# Shaping an antibody Fv against a Bifidobacterium MarR family protein

The target was a putative MarR family transcriptional regulator from Bifidobacterium: MDVKEVIDRSYDVWFGMNHFYEEWAKSHGMTDNTLMIFYVISSIGPDVTPRMIIDKLHLPKQTVTSTLNVMEGKGYITRETSPHSGREKVIRLTDYGQGISDSVLAQLYEMESGAYSQLSPEERDEFTRINQKLLDLLHLD

The starting antibody Fv: VH: QITLKESGPTLVKPTQTLTLTCTVSGFSLTLYDVHWIRQPPGKALEWLGVIFISGRTYYNAAFMSRLTITKDNSKNQVVLTMNNMDPVDTATYYCARALGAILAFEYWGQGTLVTVSS VL: DIQMTQSPSSLSASVGDRVTITCKASQDIENDLAWYQQKPGKAPKLLIYDASTRHTGVPDRFSGSGYGTDFTFTISSLQPEDIATYFCQQYLRAPFTFGQGTKLEIK

Here is the predicted structure of the unmutated complex.
């Protein structure tokens, strides 16, 4: 398969993946941005700042800010001044937000595990290796 | 084939504790939350609370001093316990499942009428 | 708590009529609003969510609109099987709250 064909097919997969996750999040009552913020808080919390979220997700500051405002309005999070830093507020899940986060992230994991488990162990290893290699090659520019 | 079904007593005396069981089928309690909602005769529905897949609970503040929701994932059962019943608690009690974080309730049990009187 | 005020409380209409029911939230709920049908002795049935999205299997004659605090539910051409009570519900934040309902009767 030549390079042009690989690039063209890779775009099709990328568009399909983005669309799938947007629709999956929508069918679970949230935007994909809200879903990803729950994921980040779960993976690197408990004391997460808006800057840490921006850096992890590579999203514009305004996008993260507006998404956090929506989440606060729904009662998912609070913003608290850190006693160890006065510069930026810490994002914390409420008891309710924690329940929502636990539920949607478990459903996400179940859906993704259902797909990934149908790949052989070798296919899974090659998938991660090749994607990481490509990412590294793109950064050499 | 998603079903929820409420079972328990239909008559309770004032001050007694109500225990209702919601038995679910067609989905796993390890993947979906379950809510309890009640409807007094001729009145609006009242949301009581939720048990999340993790087992964490969240209750309507109006009821939280009397309300406990528990579950047994292996038995497909969610249990509502409400203490110190009063005649104003006479209602049809439902368990329900929502569209995830869209808290519109897609699946309902048929409901059970609980009458509180001496 | 967010209060849901629904009007009218009851309505009588003929088969084929256009029926409109309104629901007002005490604060901005964006489009986090659902509509339910409840027939006597039965559990509520979800008709509309996100203010305007029909749930699977719901006939086209049922529709919803609105954003913020003011919401409208419409039956474009009333059918005999539509005799029921209709409720709105907000789900922006817990506790989730319901309108008192509109009892719809057929003449």
């Amino acid at each position: 398969m030549d390079v042009k064909e690989v690039i063209d097919r890779s775009y099709d997969v990328w568009f399909g993946m983005n669309h799938f996750y947007e629709e999956w999040a929508k069918s679970h009552g949230m935007t994909d941005n809200t879903l990803m913020i729950f994921y980040v808080i779960s993976s690197i919390g408990p004391d997460v700042t808006p800057r840490m979220i921006i850096d992890k997700l590579h999203l514009p500051k305004q996008t993260v800010t507006s998404t956090l405002n929506v989440m606060e309005g729904k009662g998912y999070i609070t913003r608290e001044t850190s006693p160890h830093s006065g510069r930026e507020k810490v994002i914390r899940l409420t008891d309710y937000g924690q329940g929502i986060s636990d539920s949607v992230l478990a459903q996400l994991y179940e859906m993704e595990s259902g797909a990934y488990s149908q790949l052989s162990p070798e296919e899974r290893d090659e998938f991660t290796r090749i994607n990481q290699k490509l990412l590294d090659l793109l950064h050499l520019d | 084939q998603i079903t929820l079904k409420e079972s328990g007593p239909t008559l309770v005396k004032p001050t007694q504790t109500l225990t209702l069981t919601c038995t679910v089928s067609g989905f796993s309690l390890t993947l979906y939350d379950v809510h309890w909602i009640r409807q007094p005769p001729g009145k609006a529905l009242e949301w009581l609370g939720v048990i999340f897949i993790s087992g964490r609970t969240y209750y309507n503040a109006a009821f939280m001093s009397r309300l406990t929701i528990t579950k047994d994932n292996s038995k497909n059962q969610v249990v509502l316990t409400m203490n110190n019943m009063d005649p104003v608690d006479t209602a049809t009690y439902y368990c329900a499942r929502a569209l995830g974080a869209i808290l519109a309730f897609e699946y309902w049990g048929q409901g059970t009428l609980v009458t509180v009187s001496s | 708590d967010i209060q849901m005020t629904q009007s009218p409380s009851s309505l009588s209409a003929s088969v084929g009529d256009r029926v409109t029911i309104t629901c007002k939230a005490s604060q901005d709920i964006e489009n986090d609003l659902a509509w339910y049908q409840q027939k006597p002795g039965k559990a509520p049935k979800l008709l509309i969510y996100d203010a305007s999205t029909r749930h699977t299997g719901v006939p086209d004659r049922f529709s919803g609109s609105g954003y913020g605090t003011d919401f409208t539910f419409t039956i474009s051409s009333l059918q005999p099987e539509d005799i029921a009570t209709y409720f709105c519900q907000q789900y922006l934040r817990a506790p989730f709250t319901f309108g008192q309902g509109t009892k719809l009767e057929i003449k």

Numbering runs sequentially along each chain, not by an antibody scheme. All structures and binding outcomes here were predicted by a model, and none was measured.

The site centred on a helical stretch of the target from D95 to E110, flanked by patches around H28 and K74. Heavy CDR-H2 lay along that stretch, with heavy F52 against target Y96, G99 and I100. In CDR-H1, heavy L31 reached target Q107 and E110, and heavy D33 hydrogen-bonded to target S103. CDR-H3 met target H28 and G29, while light D32 formed a salt bridge with target K74.

Each candidate was made from the best design so far, the incumbent, and compared with it.

## 1. Heavy S54R

Heavy S54R was expected to enhance affinity and was carried forward. This CDR-H2 position lay against target D102 as either serine or arginine. A positive side chain plausibly suited the acidic neighbour, although no salt bridge was modelled. New contacts elsewhere may also have contributed: heavy L31 with target A106, heavy Y32 with target Q107, and closer packing of heavy R56 against target D95.

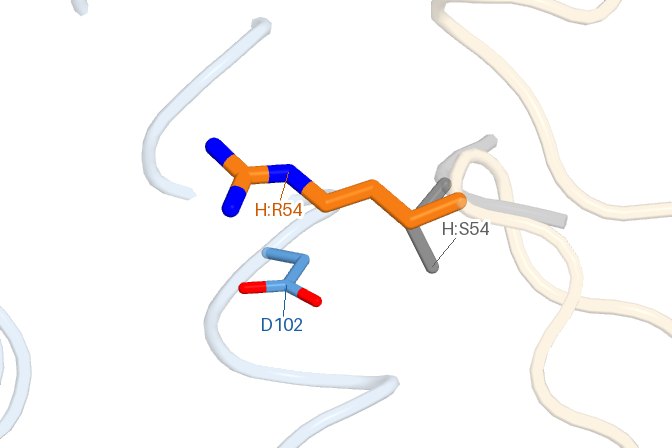
Heavy S54R beside target D102, with the old side chain in gray, the new one in orange and the target in blue. Throughout, dashed lines are the polar contacts of just the one model drawn; a bond that most other predictions lack is treated as absent in the text.

## 2. Heavy L31W

With heavy L31W in CDR-H1, computed binding went down, so leucine stayed. Tryptophan still touched target A106 and E110 but lost the backbone hydrogen bond to target Q107. Heavy Y32 also left that glutamine, and heavy A101 lost its backbone bond with target H28, while light L92 gained contact with target K74. The bulky ring may have shifted the Fv enough to disturb hydrogen bonds, which need precise geometry.

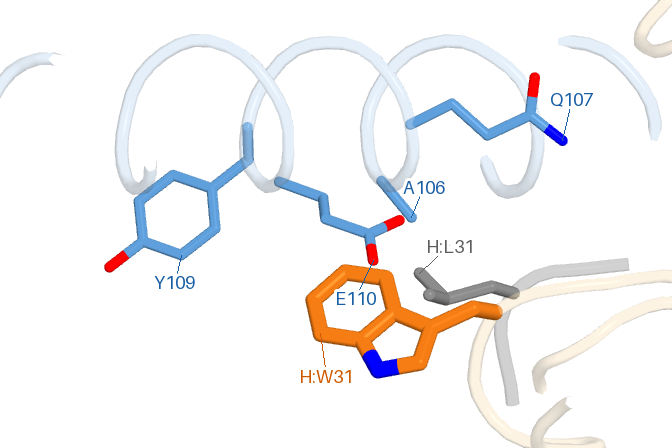
Heavy L31W with target A106, Q107, Y109 and E110.

## 3. Light R93T

Light R93T in CDR-L3 was predicted to be harmless but no better, and the incumbent stood. Arginine had hydrogen-bonded to the backbone of target E72 and G73 and rested against K74. The shorter threonine kept only the lysine contact, suggesting that those bonds added little.

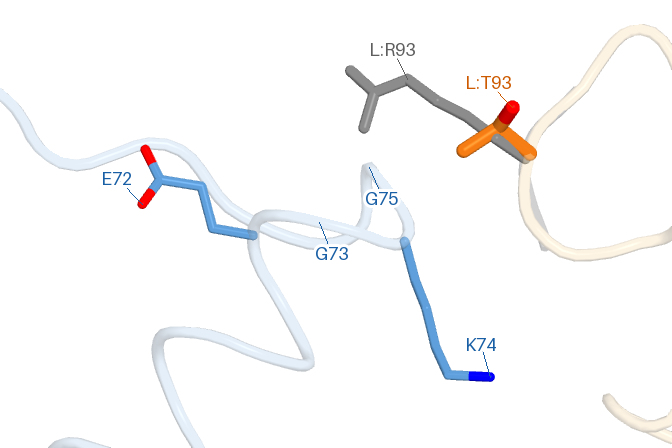
Light R93T with target E72, G73, K74 and G75.

## 4. Light R93I

Light R93I scored about level with the incumbent and was not kept. Isoleucine, whose side chain cannot hydrogen-bond, gave up arginine's bonds and its contact with target K74, and only grazed target G73. Even the packing at this position therefore seemed dispensable.

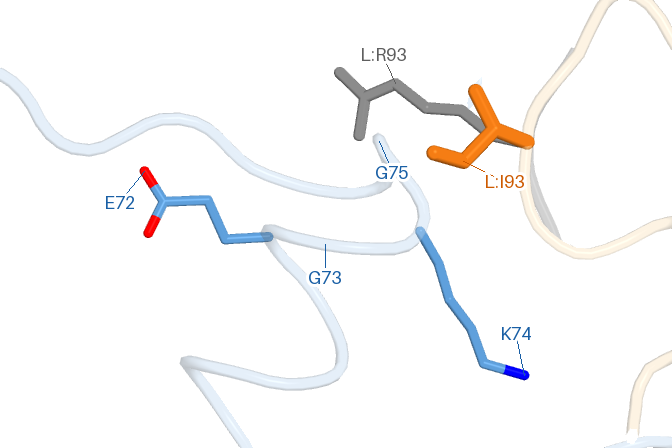
Light R93I beside the target segment from E72 to G75.

## 5. Light A94P

Light A94P was predicted to be helpful, and this candidate became the incumbent. Alanine had made no lasting contact with the target, whereas proline settled against target Y96. Proline rings often pack well against aromatic side chains, and proline also restricts the backbone, which may have steadied CDR-L3. Either effect could account for the gain.

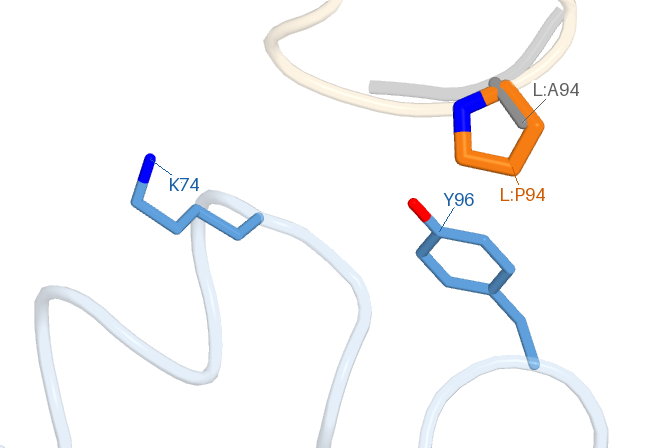
Light A94P with target K74 and Y96.

## 6. Light F96Y

Computed binding hardly moved with light F96Y, so phenylalanine remained in CDR-L3. The new tyrosine preserved the packing against target Y96 and added a hydrogen bond to it. A polar group must give up water to bond at an interface, which may explain why the extra bond brought no net benefit.

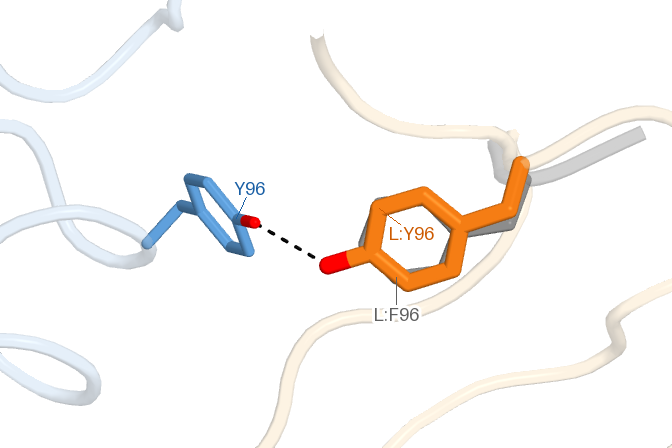
Light F96Y beside target Y96.

## 7. Light F96M

Light F96M was expected neither to help nor to hurt, and it was not adopted. Methionine lost phenylalanine's steady contact with target Y96, but heavy L103 came into contact with that tyrosine. Either this compensated, or the light-chain ring had contributed little to begin with.

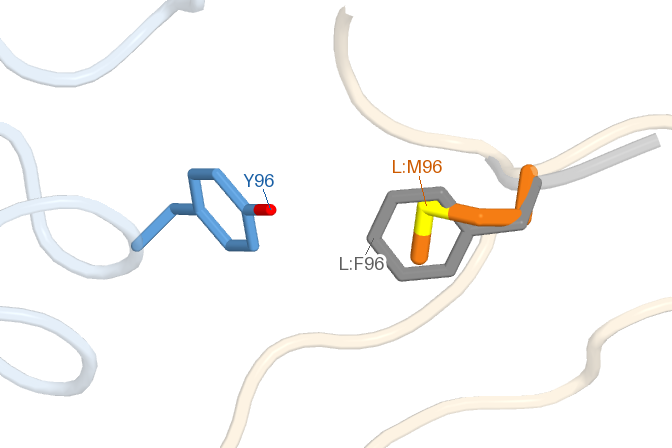
Light F96M beside target Y96.

## 8. Heavy F52Y + Y58N

Heavy F52Y + Y58N scored below the incumbent, and both CDR-H2 mutations were dropped. Heavy F52 had covered target Y96, G99 and I100, but tyrosine retained only G99. At heavy position 58, asparagine scarcely reached target Y96, where the old ring had packed. Contact with target K74 also passed from light R93 to light L92. Poorer aromatic packing around target Y96 was a likely cause, though the pair did not reveal each mutation's share.

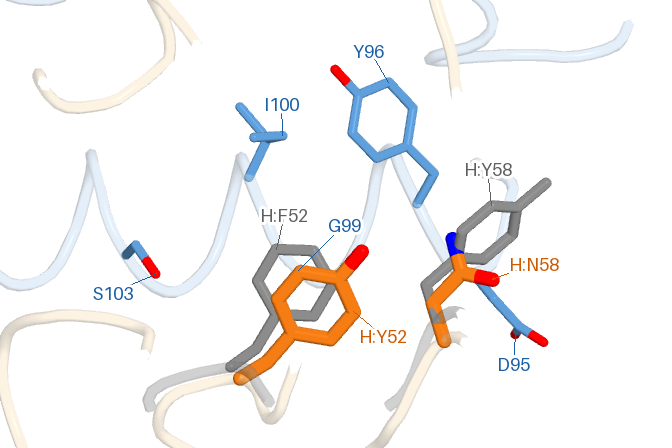
Heavy F52Y + Y58N with target D95, Y96, G99, I100 and S103.

## 9. Heavy F52S

Heavy F52S was expected to reduce affinity sharply and was rejected. Serine lost target Y96 and I100 and merely brushed G99, while heavy Y32 lost target Q107. Glycine has no side chain, so it can leave a shallow hollow on a helix. Phenylalanine probably filled the space over target G99 in a way that a small polar residue could not.

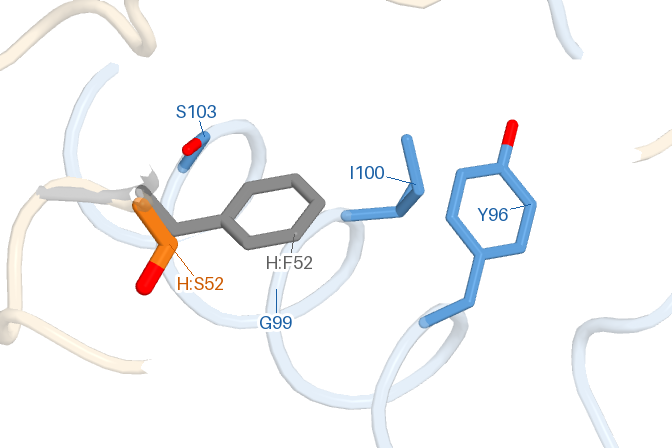
Heavy F52S with target Y96, G99, I100 and S103.

## 10. Heavy R56K

Heavy R56K left computed binding about unchanged, and arginine stayed in CDR-H2. Lysine still touched target D95 but lacked arginine's salt bridge to it and the contact with target Q98. Heavy F52 also slipped away from target I100. The salt bridge thus appeared inessential, although both residues were positive and the charge itself went untested.

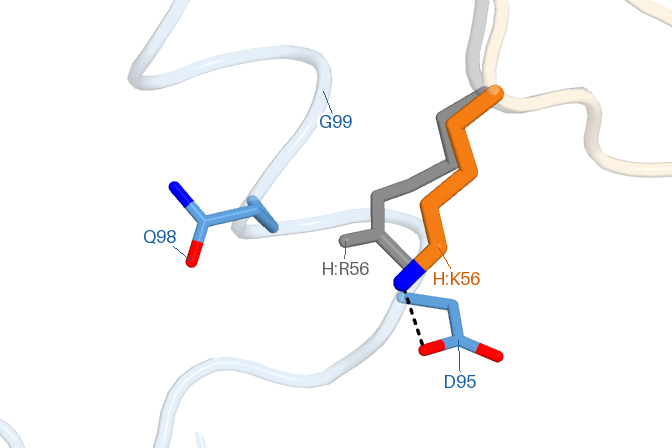
Heavy R56K with target D95, Q98 and G99.

## 11. Heavy F52V

Heavy F52V scored far below the incumbent and was discarded. The model could not place this candidate on the target with confidence, so no new contacts could be compared with phenylalanine's hold on target Y96, G99 and I100. Taken with the serine result, this suggested that hydrophobicity alone was insufficient and that the ring's size and flat shape mattered.

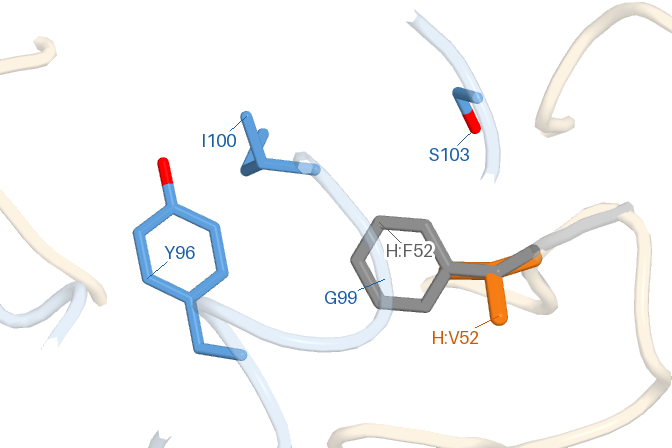
Heavy F52V with target Y96, G99, I100 and S103.

## 12. Light R93N

Light R93N was predicted to be neutral, leaving the incumbent in place. Asparagine reproduced what arginine did in that design, bonding to the backbone of target G73 and lying against target K74. Since threonine and isoleucine had also been tolerated, this position seemed to need neither the charge nor the bond.

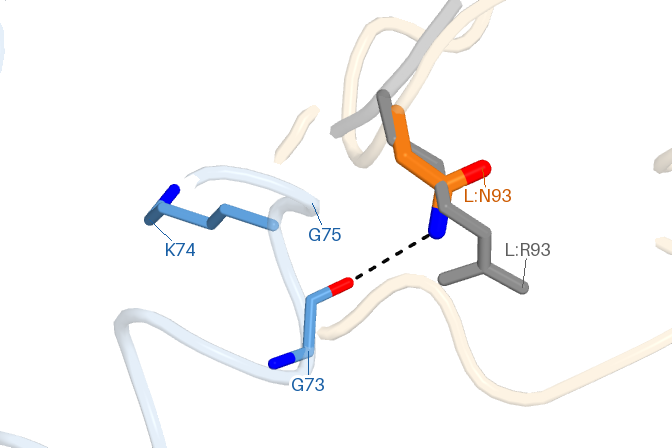
Light R93N with target G73, K74 and G75.

## 13. Light L92K

With light L92K in CDR-L3, computed binding held about steady, and leucine was retained. Leucine had only skimmed target G73 and K74, whereas lysine packed against both. Any benefit from the closer fit may have been offset by bringing two positive side chains together.

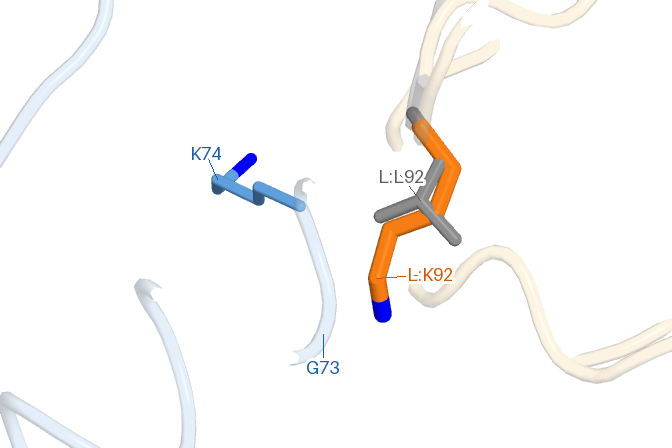
Light L92K with target G73 and K74.

## 14. Heavy I53V + A101F

Computed binding went up with heavy I53V + A101F, and both mutations were kept. In CDR-H2, valine preserved isoleucine's contacts with target D102 and S103 and added a backbone hydrogen bond to S103. In CDR-H3, alanine had touched target I100 and made a backbone-to-backbone bond with target H28. Phenylalanine kept both interactions and also packed against target H28, M30, S103, V104 and Q107, while heavy Y32 lost its contact with that glutamine. The ring plausibly filled a partly hydrophobic pocket, but neither mutation was tested alone, so the credit belonged to the pair.

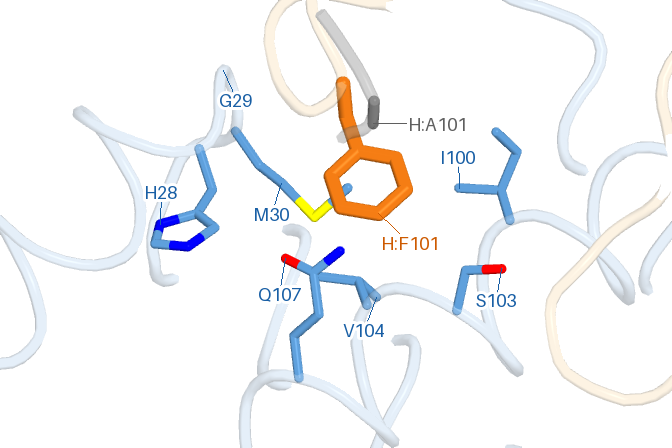
Heavy A101F with target H28, G29, M30, I100, S103, V104 and Q107.

## The final design

The best design combined heavy I53V + S54R + A101F with light A94P. Its predicted binding was far better than that of the starting Fv, and its interface was modelled with confidence.

Its sequence: VH: QITLKESGPTLVKPTQTLTLTCTVSGFSLTLYDVHWIRQPPGKALEWLGVIFVRGRTYYNAAFMSRLTITKDNSKNQVVLTMNNMDPVDTATYYCARALGFILAFEYWGQGTLVTVSS VL: DIQMTQSPSSLSASVGDRVTITCKASQDIENDLAWYQQKPGKAPKLLIYDASTRHTGVPDRFSGSGYGTDFTFTISSLQPEDIATYFCQQYLRPPFTFGQGTKLEIK

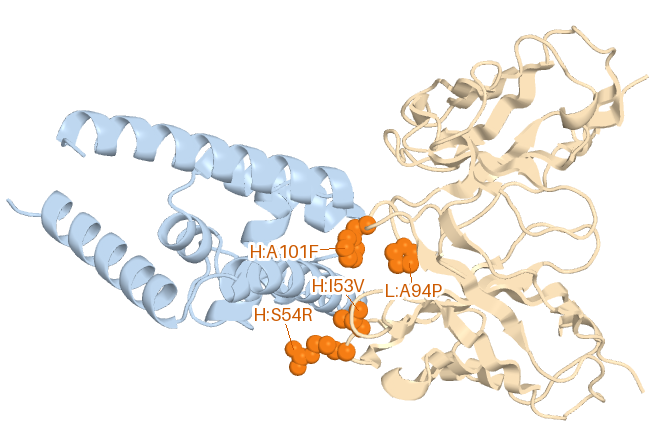
The whole final complex, with the target in pale blue, the binder in pale orange and the side chains that differ from the start as orange spheres.

## What this target wants from a binder

The predictions favored close packing along the target's helical stretch, mostly by the heavy chain. The clearest preference was for phenylalanine at heavy 52, over target G99. They also favored arginine at heavy 54 beside target D102, proline at light 94 against target Y96, and the pairing of a compact valine at heavy 53 with phenylalanine at heavy 101. Heavy D33 and light D32 kept their polar contacts in the final design, but their importance was never tested.

The predictions argued against small side chains at heavy 52, tryptophan in place of leucine at heavy 31, and the combination heavy F52Y + Y58N. Heavy 56 accepted either arginine or lysine, and light 92, 93 and 96 tolerated every substitution tried. At those positions, gaining or losing a contact made little difference to computed binding.